Mutating a minibinder against a LuxR family regulator

The starting design is an 89-residue minibinder that lays its first and third helices against a LuxR family two-component transcriptional regulator from Taibaiella.

Target sequence: MVNILVVDHHPIFRLGLKHLLSQVPEYNVLAEAGNGAEAVDLAKKLSPDLVILDMQLSKLDGIKVTRQILAHSDQVRIIALSNFTMEDQVIDMINAGVKGLLFKSDDNDQILAAVQQVLRNEEYFCKGAVEILVNRFARGNPEVRSLINTSVFSKRELDIIKLICKEKTAREIGAILFISEKTVDFHRKKIIEKMEVKNMIGLVIYAIKNKIVNIYDTL

Starting binder: SLSIEERRQELRLMIRVARNIFRMMKDSGVSPEIVEKLQKKFQEILKNGGFDGFNFDGVSKGALKAASTAMVDLNEELLQTLRDHERNQ

In silico complex, binder last:
């Protein structure tokens, strides 16, 4: 009997997962969670064999949930499901200790295959995740470090990049982030240097190519 | 430049990626002969680096970089083999 915790804020998605998992009699959906805090509490209380975890949770993000569950019990296996991936999110999920990584758009057969493989203590990275990883490392370079660490940009720098791509001025960015315009200009200069681009147009192109922003979100 | 521990983590990640691509090649029906030939390249990279499984203690920073570069190149070949197979199906 394999005890499974299903974590997703959408009750209909959780119902679909339960139906899928019911095809294997050995799989028991022990509990469900609708948010990250609930997921951590239930994983600690119930000690599931497997957690299937939506990475975009409302109260506590899925990377933090993963870390907290595994800090309590390193025997739990985690399969992450994601709607969106940026290159640094894929690496961060893997570094947090997930054994499986799939997109919610992946076929039901892939989800069952991932569960089976992860229960054998093997990893399951879907094709989309593997392509992201290979492309990132191959694009690089000689400097693989900059490609491994998609978060070469701090959280503050990422916030600034995203606001620049929404066409905010340095003054507007400063107001939104509660910092001075001069501080924003300093960060923009460092961002341009880190990206190895010449100007703000290059910054925006870099952000789109590296999926820091989605082009439809900037329009 | 990466630290020696960052080089170890890079190589570990690329090994894990290779294993996932081999699984996908097998699941997609890539011929066992092609898979085995590529698996020999994978093992040769590990053997030439003097590695003992995932234990990289005592392996120089330069050897880790060379193995990581070779493993990235192999992963590109593995993915291309998978794509070519899927296109021809």
């Amino acid at each position: 009997m394999v005890n499974i915790l299903v974590v997703d804020h959408h009750p209909i998605f959780r119902l679909g997962l339960k139906h899928l998992l019911s095809q294997v009699p050995e799989y028991n959906v022990l509990a469900e969670a609708g948010n990250g805090a609930e997921a951590v509490d239930l994983a600690k209380k119930l000690s599931p064999d497997l957690v299937i975890l939506d990475m975009q949770l409302s109260k506590l993000d899925g990377i933090k949930v993963t870390r907290q569950i595994l800090a309590h019990s390193d025997q739990v296996r985690i399969i992450a499901l994601s709607n969106f991936t940026m290159e640094d999110q894929v690496i961060d999920m893997i570094n947090a200790g997930v054994k499986g990584l799939l997109f919610k758009s992946d076929d039901n057969d892939q989800i069952l295959a991932a569960v089976q493989q992860v229960l054998r203590n093997e990893e399951y990275f879907c094709k989309g995740a593997v392509e992201i990883l290979v492309n990132r490392f191959a694009r690089g370079n000689p400097e693989v470090r900059s490609l491994i660490n998609t978060s070469v940009f701090s959280k503050r720098e990422l916030d600034i990049i995203k606001l620049i791509c929404k066409e905010k001025t340095a003054r507007e960015i400063g107001a939104i982030l509660f910092i001075s315009e001069k501080t924003v200009d300093f960060h923009r200069k460092k961002i341009i240097e880190k990206m190895e681009v010449k100007n703000m147009i290059g910054l925006v192109i870099y952000a789109i190519k590296n999926k820091i922003v989605n082009i439809y979100d900037t329009l | 430049s990466l630290s020696i521990e960052e080089r170890r983590q890079e190589l570990r990640l690329m090994i894990r990626v290779a294993r996932n691509i081999f699984r996908m090649m097998k699941d997609s029906g890539v011929s066992p002969e092609i898979v085995e030939k590529l698996q020999k390249k994978f093992q040769e990279i590990l053997k030439n680096g003097g590695f003992d499984g995932f234990n990289f203690d005592g392996v120089s920073k330069g050897a880790l970089k060379a193995a990581s570069t070779a493993m990235v190149d192999l992963n590109e070949e593995l993915l291309q083999t998978l794509r070519d197979h899927e296109r021809n199906q």

Binder helix 1 meets the target loop carrying E123, Y124 and F125. Both helices cover a largely hydrophobic stretch of the target that includes V130, V134 and F137.

All structures and outcomes here come from computational prediction, with nothing measured in an assay. Each design adds several mutations to the template, the best design so far, so explanations for single residues are inferences. Mutated residues always belong to the binder, and their partners to the target.

Would N20->K, V72->W and E76->Q hurt the binder's grip? N20 hydrogen-bonds to the F125 backbone, V72 rests on F137 and A138, and E76 grazes V134 and A138. Yes, predicted binding weakens sharply. The binder can no longer be placed reliably, so contacts offer no explanation, though tryptophan may be too bulky here.

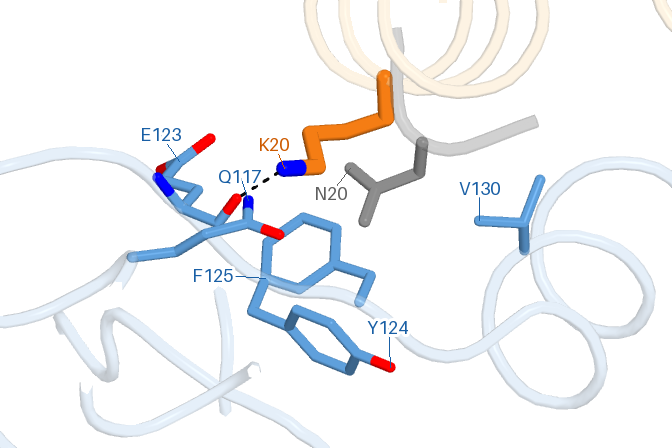
N20->K near target E123, Y124 and F125, with the old side chain gray, the new one orange and target residues blue. These views use one predicted model apiece and draw its polar contacts as dashes; the text follows the consensus of the predictions, so the two can differ.

Could A66->K, A67->W and D73->L give a tighter hold? None of the original three touches the target steadily. Yes, the modelled hold is tighter, and this becomes the template. K66 and W67 stay off the interface, while L73 meets target L147, and binder V72 and E76 gain contacts. Trading a charge for leucine plausibly extends the hydrophobic interface.

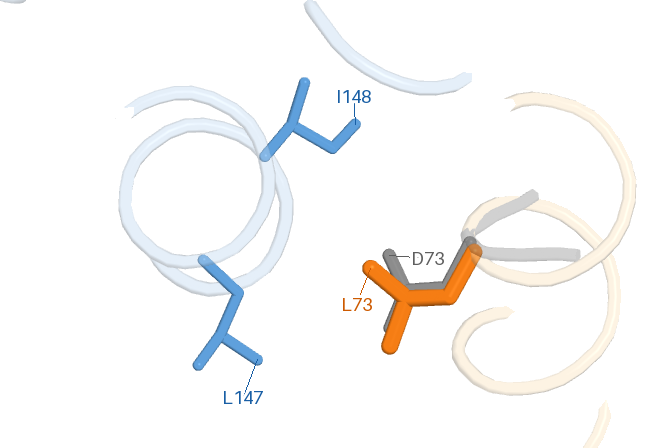
D73->L near target L147 and I148, with the old binder overlaid on the new pose.

What do E10->L, V17->R, L73->I and R83->E do to affinity? E10 touches F137, V17 touches L133, L73 touches L147, and R83 forms a salt bridge with E131. Predicted affinity falls steeply. The binder shifts, R17 pairs with E131, and positions 73 and 83 lose their partners. A long, charged arginine probably cannot fill valine's hydrophobic spot.

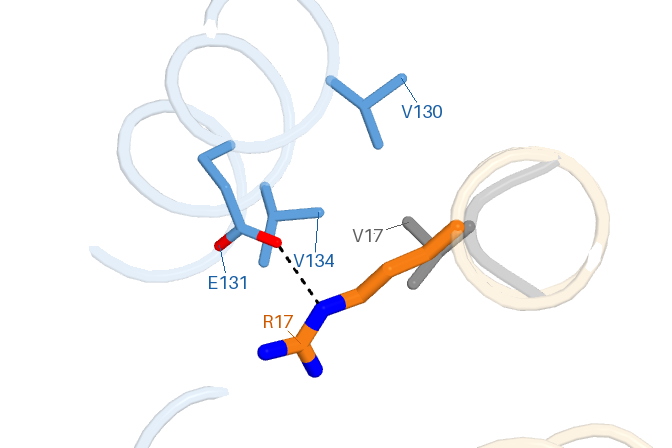
V17->R near target V130, E131 and V134, with the old binder overlaid on the new pose.

Would R16->L, V17->Y and R23->I weaken the grip? R16 pairs with E123, V17 sits on L133, and R23 lies against Y124 while bonding to the F125 backbone. Yes, computed binding is far weaker, and no dependable pose emerges. Leucine and isoleucine cannot make the arginines' polar bonds, and tyrosine may crowd position 17.

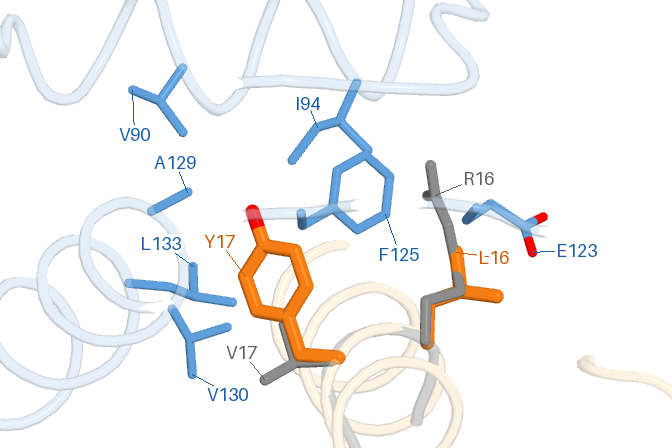
V17->Y and R16->L near target E123, F125 and L133.

Could M14->A, I21->R and E86->K tighten the hold? M14 leans on F137, I21 covers V130, and E86 pairs with K127. No, the predicted hold is much looser. In a shifted pose, R21 only brushes the target, the K127 salt bridge disappears, and binder L13 leaves I94 and F137. Placing a charge against hydrophobic V130 is one likely cost.

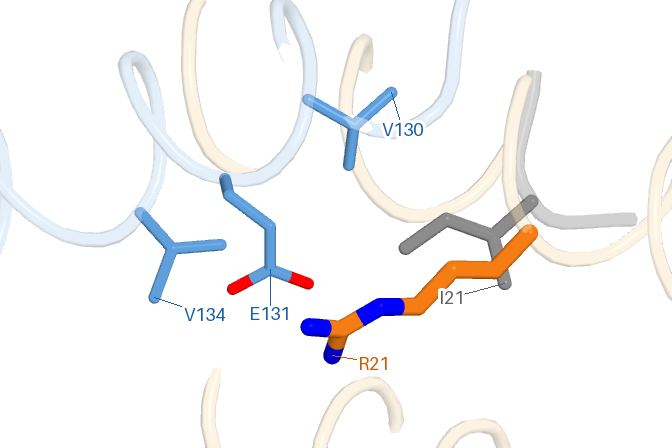
I21->R near target V130, E131 and V134.

How do R23->E, V72->S and E76->D affect affinity? R23 contacts Y124 and F125; V72 touches F137, A138 and V144; and E76 touches V134 and I148. Predicted affinity holds about steady, and the template stays. E23 sits near the like-charged target E122, S72 keeps only V144, and D76 only I148. The lost contacts seem dispensable, although a new one between binder V17 and F137 may compensate.

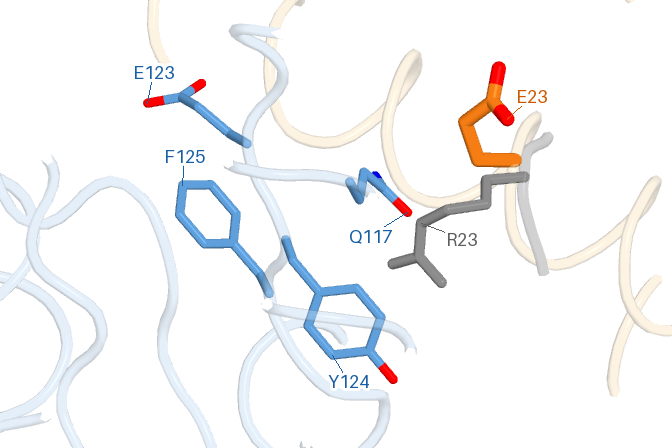
R23->E near target E123, Y124 and F125.

Would M14->Q, N20->Q, M24->L and N75->M hurt the grip? M14 touches F137, N20 bonds to F125, M24 covers K127 and V130, and N75 meets V134. No, predicted binding improves, and this becomes the template. Q20 hydrogen-bonds to the backbones of both E123 and F125 and also touches Y124. M75 adds F137, while Q14 and L24 keep the old partners. Glutamine's extra reach and methionine's hydrophobic chain may both contribute.

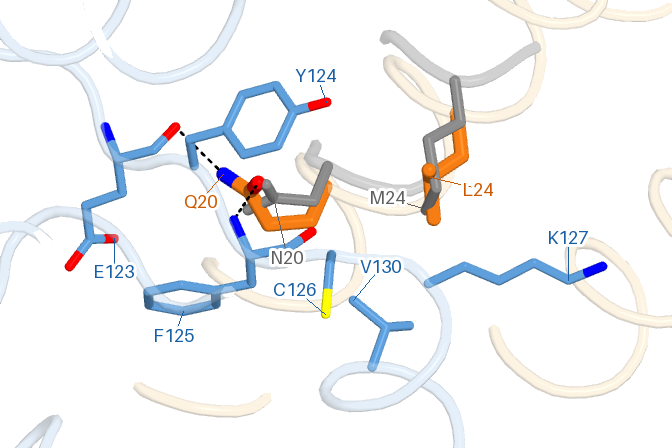
N20->Q and M24->L near target E123, F125, K127 and V130.

Could D52->R, E77->D and Q80->F strengthen the hold? All three positions lack a lasting target contact. No, the modelled hold stays similar, and the mutations are dropped. Binder R83 regains a salt bridge with E131, but the new side chains remain off the target, which probably explains why little changes.

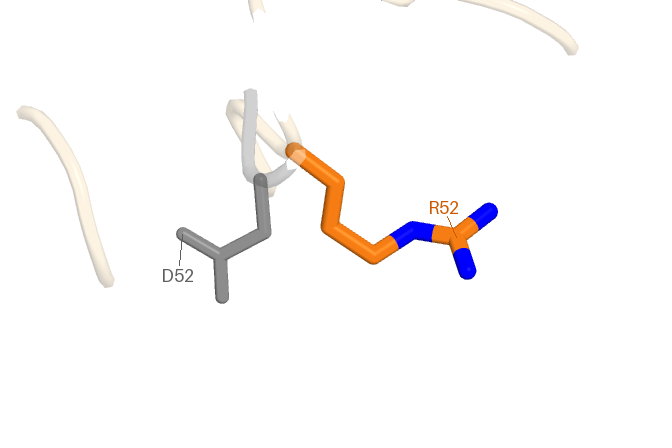
D52->R, with no target residue close enough to draw.

What do Q14->R, R16->E and R83->M do to affinity? Q14 rests on F137, R16 pairs with E123, and R83 skims E131. They greatly lower predicted affinity. R14 keeps F137, but E16 now faces the negative E123, and the binder moves, bringing M83 to L147 and S151. Turning attraction into repulsion is a likely cause.

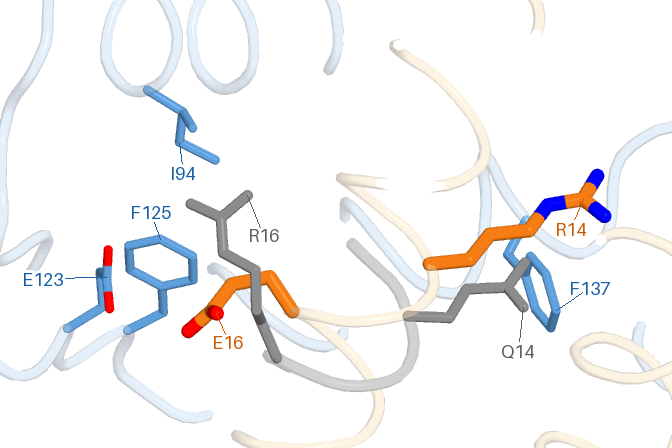
R16->E and Q14->R near target E123, F125 and F137.

Would E10->I, Q20->E and L79->I loosen the grip? E10 touches F137, Q20 bonds to the E123 and F125 backbones, and L79 spans E131 and V134. Yes, computed binding weakens. I10 loses F137 and I79 loses E131. E20 keeps F125 and gains a bond to Q117 but gives up E123, perhaps because glutamate lacks the hydrogen-bond donor of an amide.

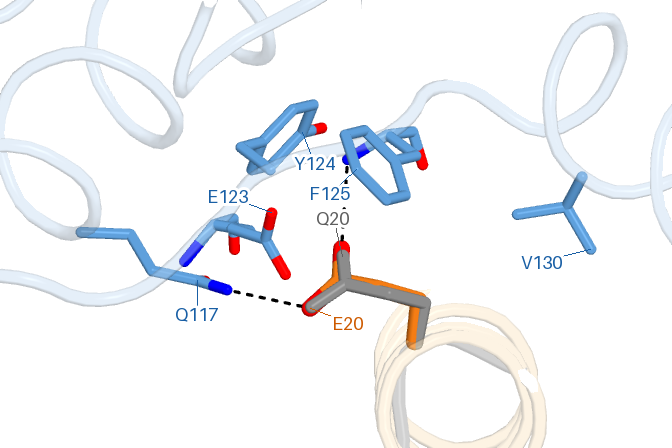
Q20->E near target Q117, E123 and F125, with the old binder overlaid on the new pose.

Could L24->I, E76->Q and E86->P make the hold tighter? L24 covers K127 and V130, E76 touches V134 and I148, and E86 pairs with K127. No, the expected hold is similar, so the template stands. I24 keeps both partners, Q76 makes only glancing contact, and P86 loses the salt bridge, which therefore looks optional.

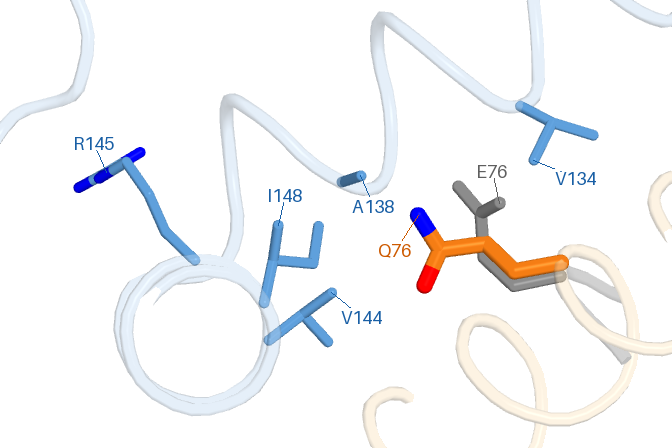
E76->Q near target V134, A138, V144 and I148.

What happens to affinity with E10->Y, I21->Q, L24->W and L73->D? E10 touches F137; I21 touches V130; L24 covers K127 and V130; and L73 meets V144 and L147. Predicted affinity drops. The pose changes: Y10 and Q21 stay in contact, but W24 leaves V130 for the loop and D73 loses its partners. Bulk at 24 and polarity at 21 and 73 could each disturb the hydrophobic fit.

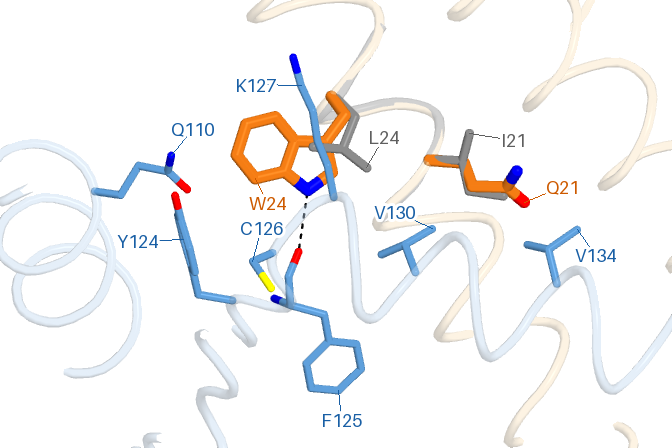
L24->W and I21->Q near target Y124, K127 and V130, with the old binder overlaid on the new pose.

Would R16->E, L24->Q, E76->I and R83->F hurt the grip? R16 pairs with E123, L24 covers K127 and V130, E76 touches V134 and I148, and R83 grazes E131. Yes, modelled binding is weaker. Q24 trades V130 for a bond to the F125 backbone, I76 makes only light contact, and F83 rests on E131. E16 again sits beside E123, suggesting that repulsion contributes.

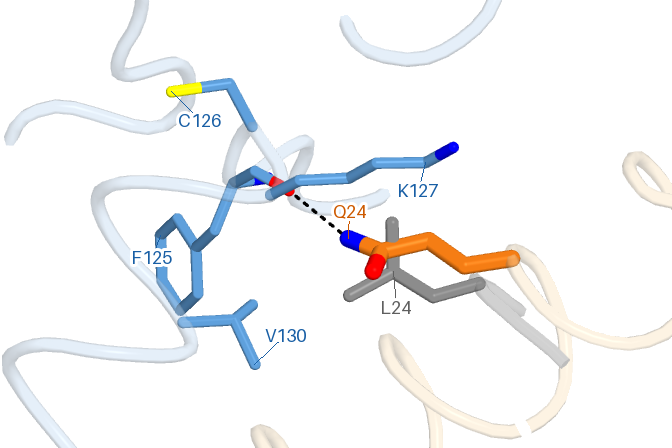
L24->Q near target F125, K127 and V130.

Could P32->K, F51->S, K65->R and V72->T improve the hold? Only V72 has steady partners, namely F137, A138 and V144. No, the predicted hold is about the same, and the template remains. T72 keeps those partners, probably because threonine closely matches valine's shape, and the other new residues stay off the interface.

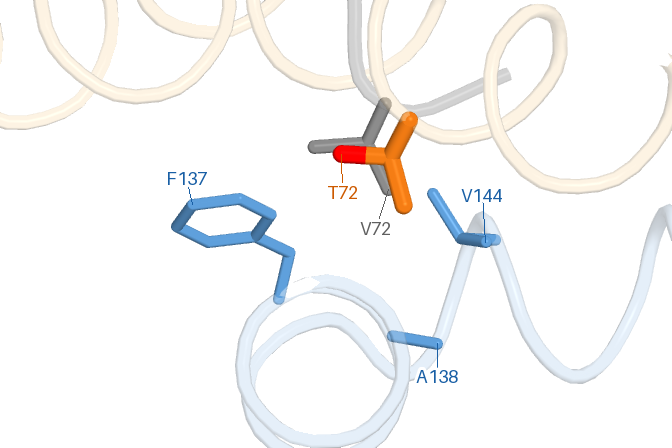
V72->T near target F137, A138 and V144.

What do Q14->V, R16->H, Q20->L and L79->E do to affinity? Q14 touches F137, R16 pairs with E123, Q20 bonds to the loop backbone, and L79 spans E131 and V134. Computed affinity falls sharply. V14 keeps F137, H16 replaces the salt bridge with a hydrogen bond, L20 loses the backbone bonds, and E79 sits near the negative E131. Any of the last three could contribute.

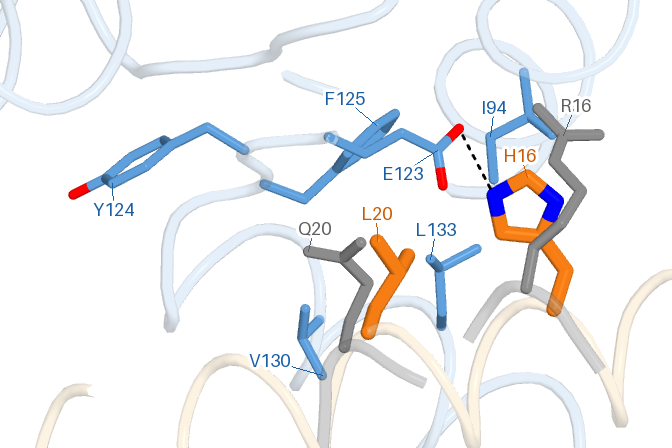
Q20->L and R16->H near target I94, E123 and F125.

The best design overall is the last template, which is predicted to bind better than the start. It carries A66->K, A67->W and D73->L together with M14->Q, N20->Q, M24->L and N75->M.

Final binder: SLSIEERRQELRLQIRVARQIFRLMKDSGVSPEIVEKLQKKFQEILKNGGFDGFNFDGVSKGALKKWSTAMVLLMEELLQTLRDHERNQ

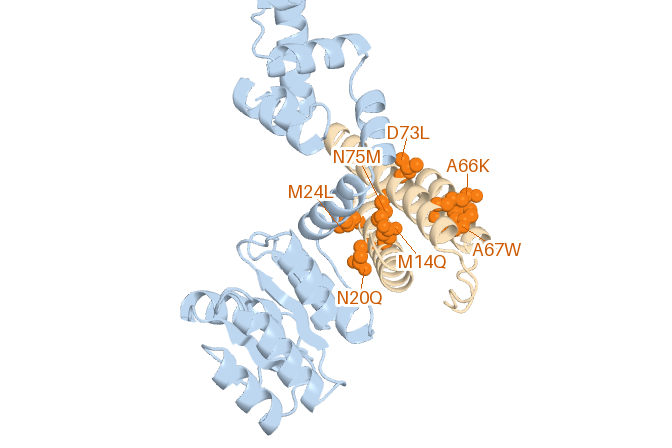
The final complex, with the target pale blue, the binder pale orange and side chains that differ from the start as orange spheres.

Against this target, the predictions favor polar anchors beside a hydrophobic patch. The anchors are an arginine at binder position 16, facing target E123, and a glutamine at 20, bonding to the loop backbone. For the patch, they favor small to medium hydrophobic side chains at binder positions 13, 17, 21, 24, 75 and 79, covering the target from V130 to F137, plus a leucine at 73 reaching V144 and L147. Position 72 tolerates serine or threonine, 24 accepts isoleucine, and the polar bonds from 23 and 86 appear expendable.

Although no mutation is tested alone, the predictions argue against acidic residues at binder positions 16, 20, 73 and 79, arginine at 17 or 21, and large aromatic rings at 17, 24 or 72.